Scientist: The target is antibiotic biosynthesis monooxygenase: MIARVWRGWTEPADADEYEAFVTETVFPDAKHEIADLESFEVLRRDAGGEVEFVTIARFASWDGVEAFAGEDHETAHVPDRAEELLARYEETVAHYEVRS

The starting binder is this nanobody: EVQLVESGGGVVQPGGSLRLSCAASGFTFSDYEMSWVRQAPGKGPEWVSSISRDGGSTLYADSVKGRFTISRDNSKNTLYLQMNSLRPEDTALYYCAKENFFKPGFDYSSQGTLVTVSS

Folding the sequences together gives this model.
């Protein structure tokens, strides 16, 4: 199982809209399309004048990661709607083998 | 399951018109930018046109500007391409394509609808 972990930050005024987009549209639609997407979590905290989001998507295999994000899966692709809402974000995405 | 089903293709003479439709299901259609992509025989895919989520912004390849009009009806989950002043070089298999939130480009079906422009 592979965990895909990514961080982004919003201004406080944009946080609720970004959260709704990710939790209600982005990941539910992806879970419908990608059988190997086992679960996802969206984490949120206040971070000194910004709101930090961590997304954790879990895949059964690397084939699922590639179906989800393509061959260049370490480069973060940010849809235009997310780009409008995010103040900043990680340019790359970290992947981990799940050990427990 | 995401489904994109194209229709409205056919055989038409140069200068003629066709209207393509794409019925969408299995995703929240109104949250996605949509595109038309075409593939002529023996060639790679060519982007034709894109339309924003609410239909407020449209973009066209130079080869189709002024002749083609992209539109959408979010209440019917349907994407359209009005093709006017058709030319033999517009002959292709036309696919509608959905924005991918996680990788560059658009996802499109393997079906498509065939447009043949011949005299």
């Amino acid at each position: 199982m592979i965990a895909r972990v990514w961080r982004g930050w919003t201004e406080p005024a944009d946080a609720d809209e970004y959260e709704a987009f990710v939790t209600e549209t982005v990941f539910p639609d992806a879970k419908h399309e990608i059988a190997d997407l086992e679960s996802f979590e969206v984490l949120r905290r206040d971070a000194g004048g910004e709101v930090e989001f961590v997304t954790i998507a879990r895949f059964a295999s690397w084939d699922g990661v590639e179906a989800f994000a393509g061959e260049d899966h370490e480069t973060a692709h940010v849809p235009d709607r997310a780009e409008e809402l995010l103040a900043r974000y990680e340019e790359t995405v970290a992947h981990y083998e799940v050990r427990s | 399951e995401v489904q994109l089903v194209e229709s409205g293709g056919g055989v038409v003479q140069p200068g003629g018109s066709l209207r393509l439709s794409c019925a969408a299901s299995g995703f929240t259609f109104s949250d996605y930018e949509m595109s038309w992509v075409r593939q002529a025989p023996g060639k790679g895919p060519e982007w034709v046109s894109s339309i924003s989520r609410d239909g407020g912004s449209t973009l066209y390849a130079d080869s189709v500007k002024g002749r083609f009009t992209i539109s959408r009806d979010n209440s019917k989950n349907t994407l359209y391409l009005q093709m006017n002043s058709l030319r033999p070089e517009d002959t292709a298999l036309y696919y509608c394509a959905k924005e991918n939130f996680f990788k560059p480009g658009f996802d499109y079906s393997s079906q498509g609808t065939l447009v043949t422009v011949s005299s």

Colleague: All the structures and outcomes here come from prediction rather than measurement.

Scientist: How does the binder variant F101Y rate: better, worse or a tie?

Colleague: Far worse, as predicted. Binder F101 sits against the target's nonpolar F21, V26 and P79, and with tyrosine there is no reliable pose. The added hydroxyl may be costly to bury in that patch. The starting sequence remains the working design.

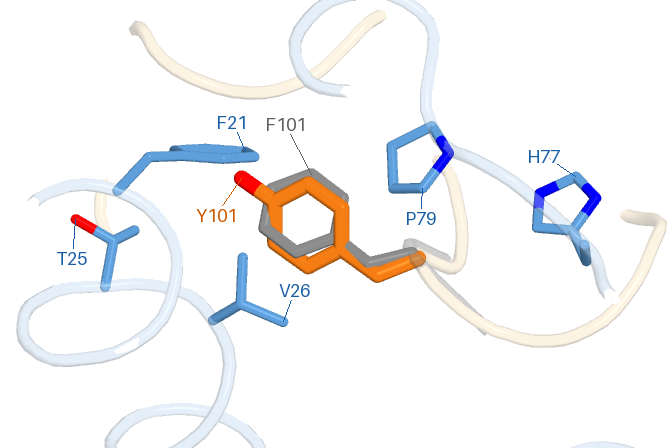
F101Y is shown with the old side chain gray, the new one orange, and target F21, T25, V26, H77 and P79 blue. The close-ups each come from a single predicted structure, whose polar contacts are dashed; the text counts only contacts that most of the models share.

Scientist: Would K98H be a gain or a loss for binding?

Colleague: A large predicted loss, so lysine stays. Binder K98 forms a salt bridge with target E33, while the variant cannot be placed with confidence. Histidine is shorter and mostly uncharged at neutral pH, so it probably cannot maintain that pairing.

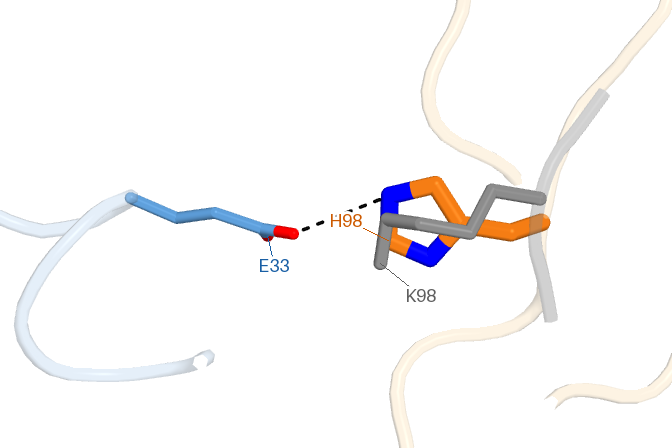
K98H is shown beside target E33.

Scientist: Does D31I weaken the interaction?

Colleague: Yes, it is predicted to, and it is dropped. Binder D31 touches and hydrogen-bonds to target T25, and forms a salt bridge with target R81. Isoleucine can make neither polar contact, which may explain the loss, though its own placement is uncertain.

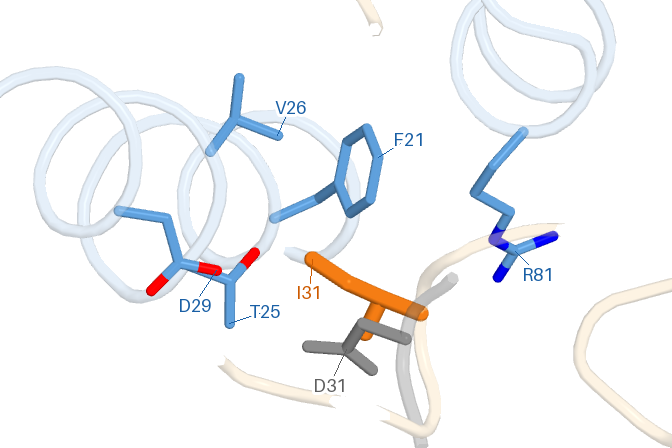
D31I is shown with target F21, T25, V26, D29 and R81.

Scientist: Is G26T/D31M better, worse or a tie?

Colleague: Better in the prediction, and it becomes the working design. Binder T26 rests against target H32, which glycine only grazes. Binder M31 trades aspartate's polar contacts for packing against target F21 and T25, where a flexible chain may fit better than branched isoleucine. Elsewhere, binder E1 gains a backbone hydrogen bond with target H32 and binder R53 a salt bridge with target E84, while binder F102 leaves target A30. Neither change can be credited alone.

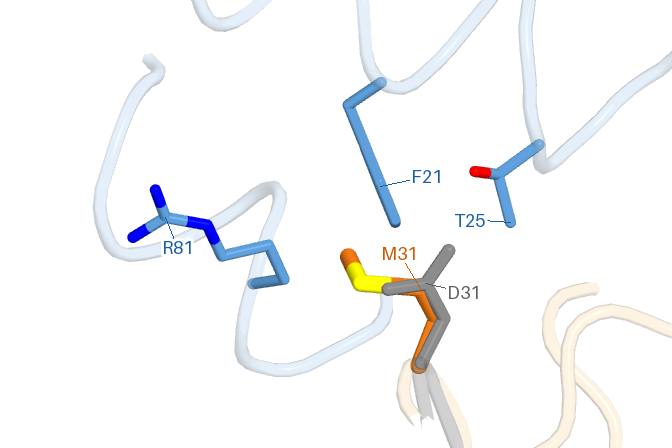
D31M is shown with target F21, T25 and R81.

Scientist: Would F102P be a gain or a loss?

Colleague: A heavy loss in predicted binding, so it is set aside. Binder F102 lies against target V26, F27 and F68, and the proline variant has no dependable pose. Proline restricts the backbone and may distort this binding loop.

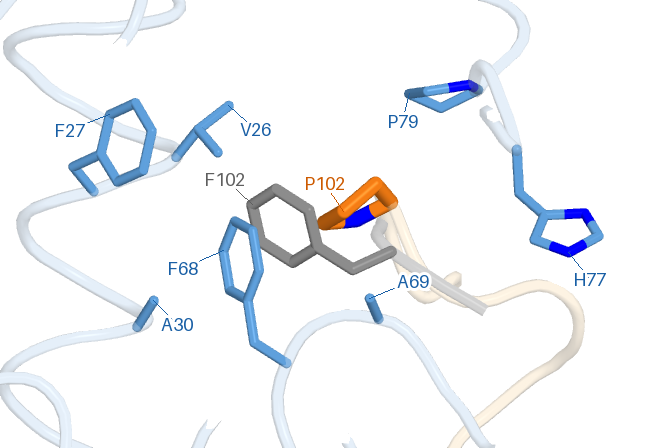
F102P is shown with target residues including V26, F27, A30 and F68.

Scientist: Does R53W weaken the interaction with the target?

Colleague: No, the modelled interaction tightens, and W53 joins the working design. Binder R53 pairs with target E84 but also presses against the positively charged target R81. Tryptophan gives up the salt bridge and keeps the R81 packing, plausibly replacing repulsion with an aromatic face that suits arginine. Binder T28 and F102 also gain contact with target T25 and A30, respectively, while binder E1 loses its backbone bond to target H32 and binder V2 leaves target E33.

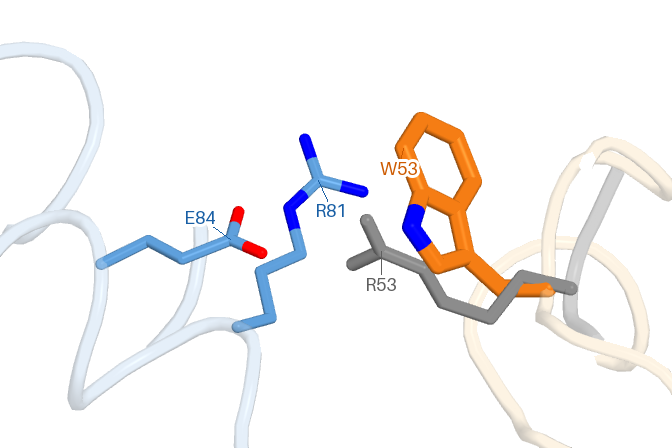
R53W is shown with target R81 and E84.

Scientist: Where does W53S fall: better, worse or a tie?

Colleague: Worse, by prediction, so tryptophan stays. Serine hardly reaches target R81, and the packing just gained by binder T28 and F102 disappears, although binder V2 returns to target E33. This suggests that tryptophan's broad surface matters beyond simply removing a positive charge.

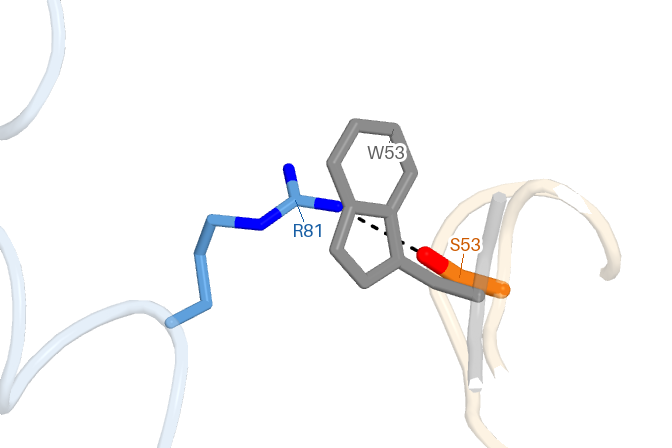
W53S is shown beside target R81.

Scientist: Would Y32T/F101Y be a gain or a loss?

Colleague: A predicted loss, and neither change is kept. Binder Y32 lies against target D29 and hydrogen-bonds to it, whereas T32 finds no lasting contact. Binder Y101 retains target V26 and P79 but exchanges F21 for D29. New contacts elsewhere with target D80 and G70 apparently do not compensate. F101Y is unfavorable alone, so the effect of Y32T is unclear.

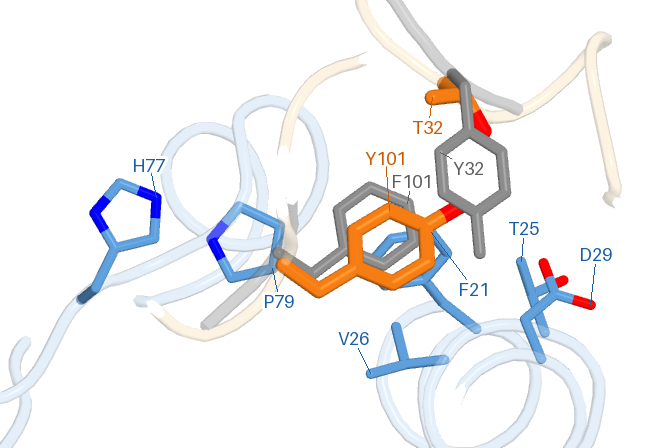
Y32T/F101Y is shown with target F21, T25, V26, D29, H77 and P79.

Scientist: Does W53Y weaken the interaction?

Colleague: No, predicted binding is essentially unaffected. Tyrosine leans on target R81 as tryptophan does, so either aromatic ring seems to serve. The working design keeps W53.

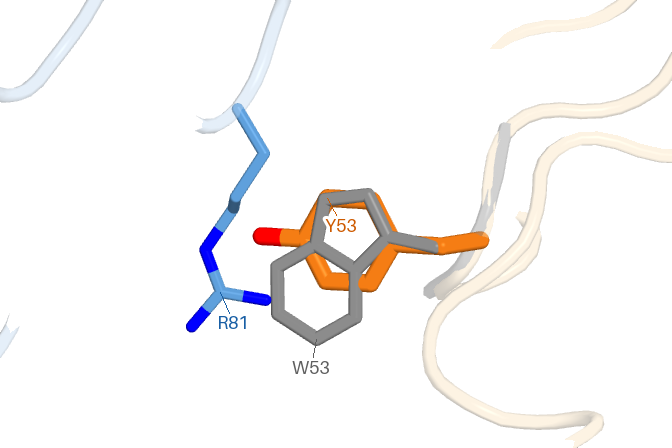
W53Y is shown beside target R81.

Scientist: How would you label W53F/F101Y: better, worse or a tie?

Colleague: Far worse in the prediction, so both are dropped. Binder W53 normally meets target R81, and binder F101 meets target F21, V26 and P79, but this variant has no trustworthy pose to compare. F101Y is the likelier cause, given its result alone, though W53F is not separately assessed.

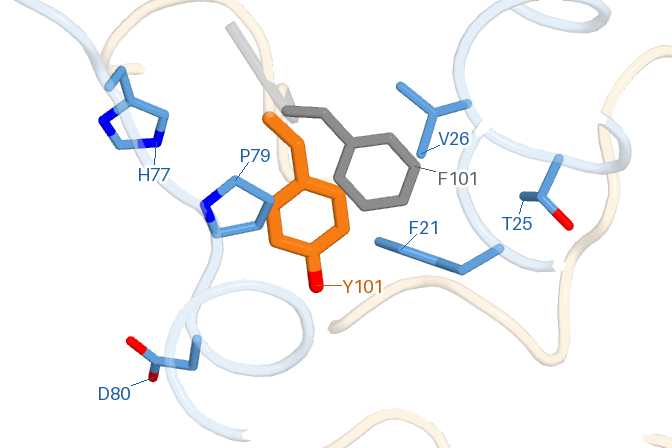
F101Y is shown with the variant laid onto the earlier design's pose, near target residues including F21, V26 and P79.

Scientist: Would K103Y/P104N be a gain or a loss for binding?

Colleague: A computed loss, and the working design stands. Binder K103 hydrogen-bonds to the backbone of target A67 and touches target A69. Tyrosine touches target A69 and G70 but lacks that bond. Binder N104 only brushes target H77, where proline packs. Either lost contact could matter, as could the loss of proline's rigidity.

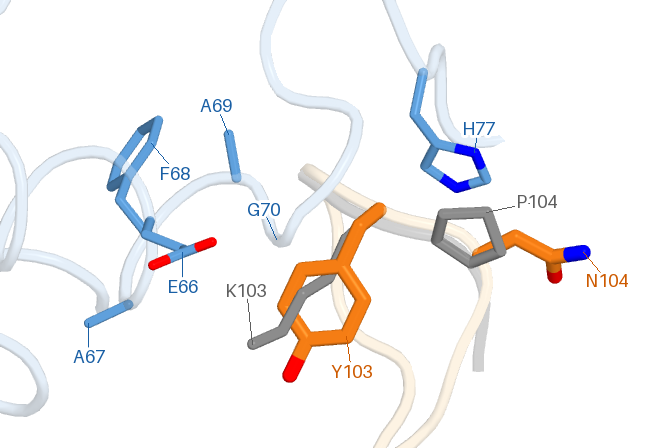
K103Y/P104N is shown with target E66, A67, F68, A69, G70 and H77.

Scientist: Does W53D loosen the binder's hold on the target?

Colleague: Yes, the predicted interaction weakens, so W53 remains. Aspartate forms a salt bridge with target R81 in place of tryptophan's packing, and binder T28 loses contact with target T25. Charged groups must shed water to pair, so this bridge may be worth less than a ring lying against the arginine.

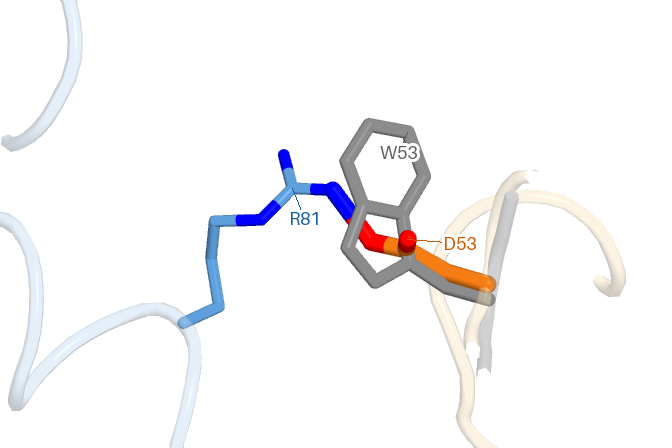
W53D is shown beside target R81.

Scientist: Is F102T better, worse or a tie?

Colleague: Better, as modelled, and it is carried forward. Binder F102 contacts target V26, A30 and F68. Threonine keeps only F68 but adds a hydrogen bond to its backbone. Neighboring binder K103 gains packing against target G70 and a backbone hydrogen bond to target H77. The smaller, polar side chain may let the loop settle more snugly.

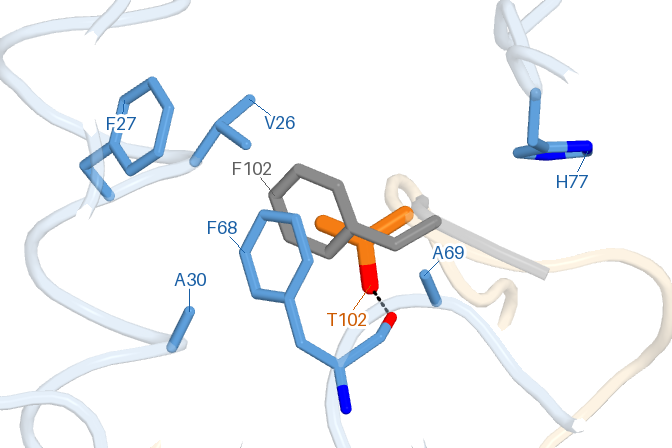
F102T is shown with target V26, F27, A30, F68, A69 and H77.

Scientist: Would F101L be a gain or a loss?

Colleague: A predicted gain, and L101 enters the working design. Leucine holds on to target F21 and P79 while giving up V26, and binder T28 regains contact with target T25. Leucine is still nonpolar but less bulky, so it may fit this patch more comfortably than a ring.

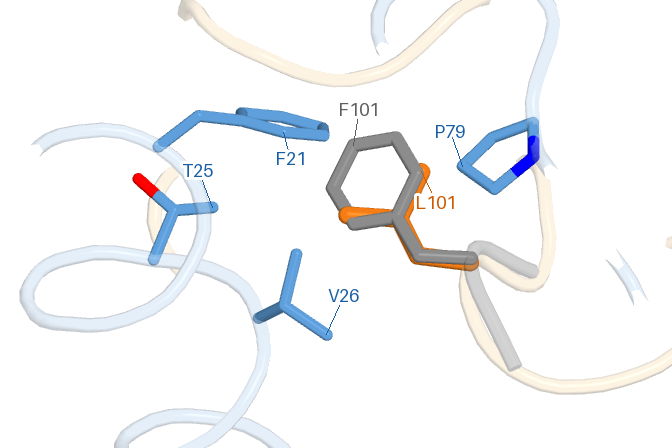
F101L is shown with target F21, T25, V26 and P79.

Scientist: Does W53R/T102F weaken the interaction?

Colleague: Yes, greatly, according to the prediction, and neither reversal is kept. Binder W53 rests on target R81 and binder T102 bonds to the backbone of target F68, while the variant's placement is unresolved. Arginine could restore charge repulsion, and phenylalanine lacks threonine's hydroxyl, but this pair does not separate their effects.

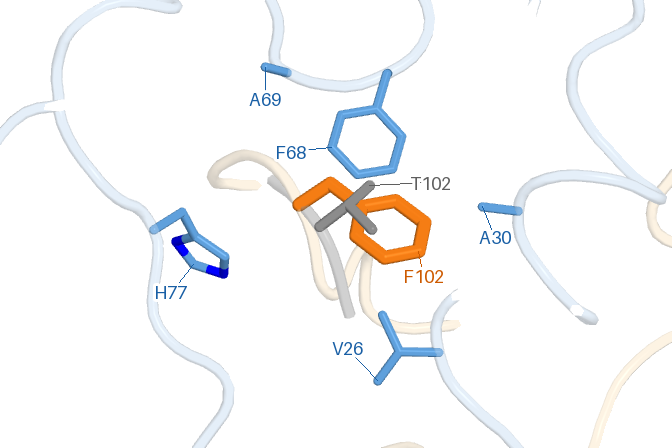
T102F is shown with target V26, A30, F68, A69 and H77.

Scientist: How does T28D rate: better, worse or a tie?

Colleague: Far worse, as computed, so threonine stays. Binder T28 touches target T25 and hydrogen-bonds to target D29 through both backbone and side chain. Aspartate has no stable contact, and binder Y32 also loses its packing against target D29. New contacts with target P79, D80 and E84 do not rescue it. Repulsion from target D29 is a plausible cause.

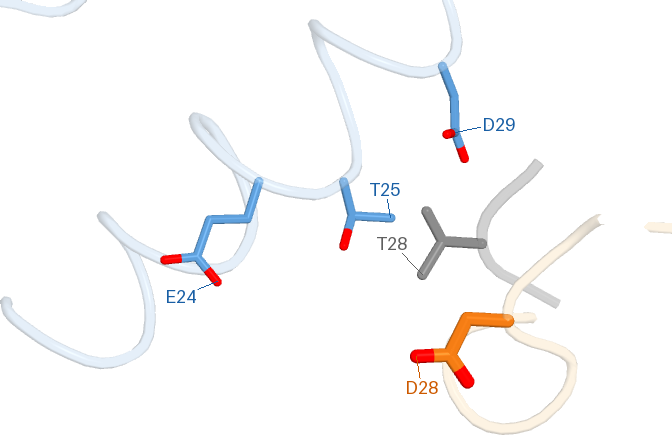
T28D is shown with target E24, T25 and D29.

Scientist: Would T102F alone be a gain or a loss?

Colleague: A large predicted loss, so T102 is retained. Phenylalanine reaches target V26 and A30 again but forfeits the hydrogen bond to the backbone of target F68. Binder L101 also shifts from target F21 to V26. The bulky ring may both cost a bond and displace its neighbor.

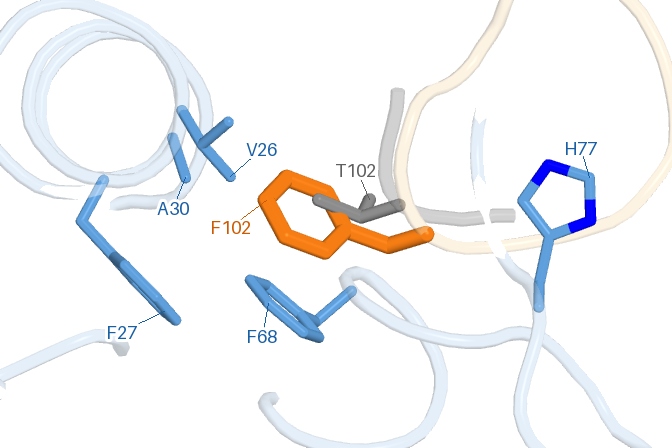
T102F is shown with target V26, F27, A30, F68 and H77.

Scientist: Does Y32K weaken the interaction?

Colleague: No, the expected binding is about the same, and the working design keeps Y32. Lysine replaces tyrosine's hydrogen bond and packing at target D29 with a salt bridge. Binder E1 and T26 also gain packing against target H32, and binder Q3 against target E33. The exchanges appear to balance.

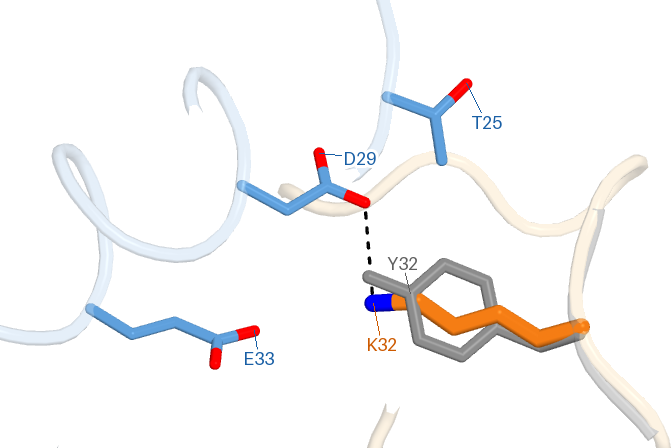
Y32K is shown with target T25, D29 and E33.

Scientist: Which design comes out best overall?

Colleague: The one carrying G26T/D31M/R53W/F101L/F102T, which has a confidently modelled interface and is predicted to be far better than the start. Its sequence is: EVQLVESGGGVVQPGGSLRLSCAASTFTFSMYEMSWVRQAPGKGPEWVSSISWDGGSTLYADSVKGRFTISRDNSKNTLYLQMNSLRPEDTALYYCAKENLTKPGFDYSSQGTLVTVSS

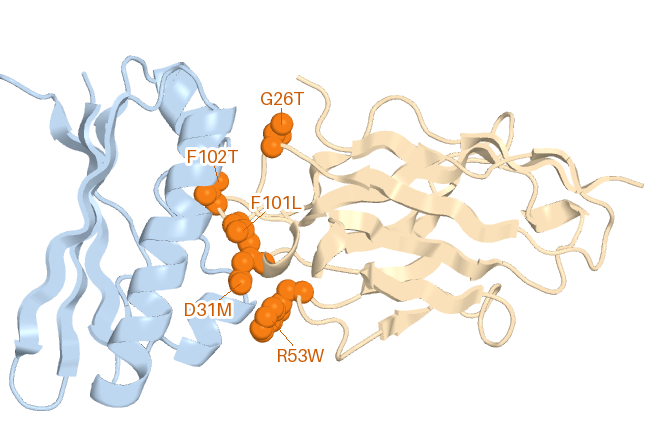
The whole final complex is shown with the target pale blue, the binder pale orange, and side chains that differ from the start as orange spheres.

Scientist: What does this target want from a binder?

Colleague: The predictions favor a compact loop, with nonpolar leucine at binder position 101 against target F21 and P79, and threonine at 102 bonding to the backbone of target F68. Beside them, they favor keeping binder K103 and P104, assessed only together, against target A67 to G70 and H77.

At binder position 53, they favor tryptophan or tyrosine against target R81, and at 98, lysine paired with target E33. Target D29 is best served by binder T28, together with tyrosine or lysine at binder position 32. Binder M31 lies against target T25, though its support comes only alongside G26T.

On the binder, the predictions argue against tyrosine at 101, proline or phenylalanine at 102, aspartate at 28, histidine at 98, isoleucine at 31, and arginine, serine or aspartate at 53. They appear to reward local fit more than added bulk or an extra salt bridge.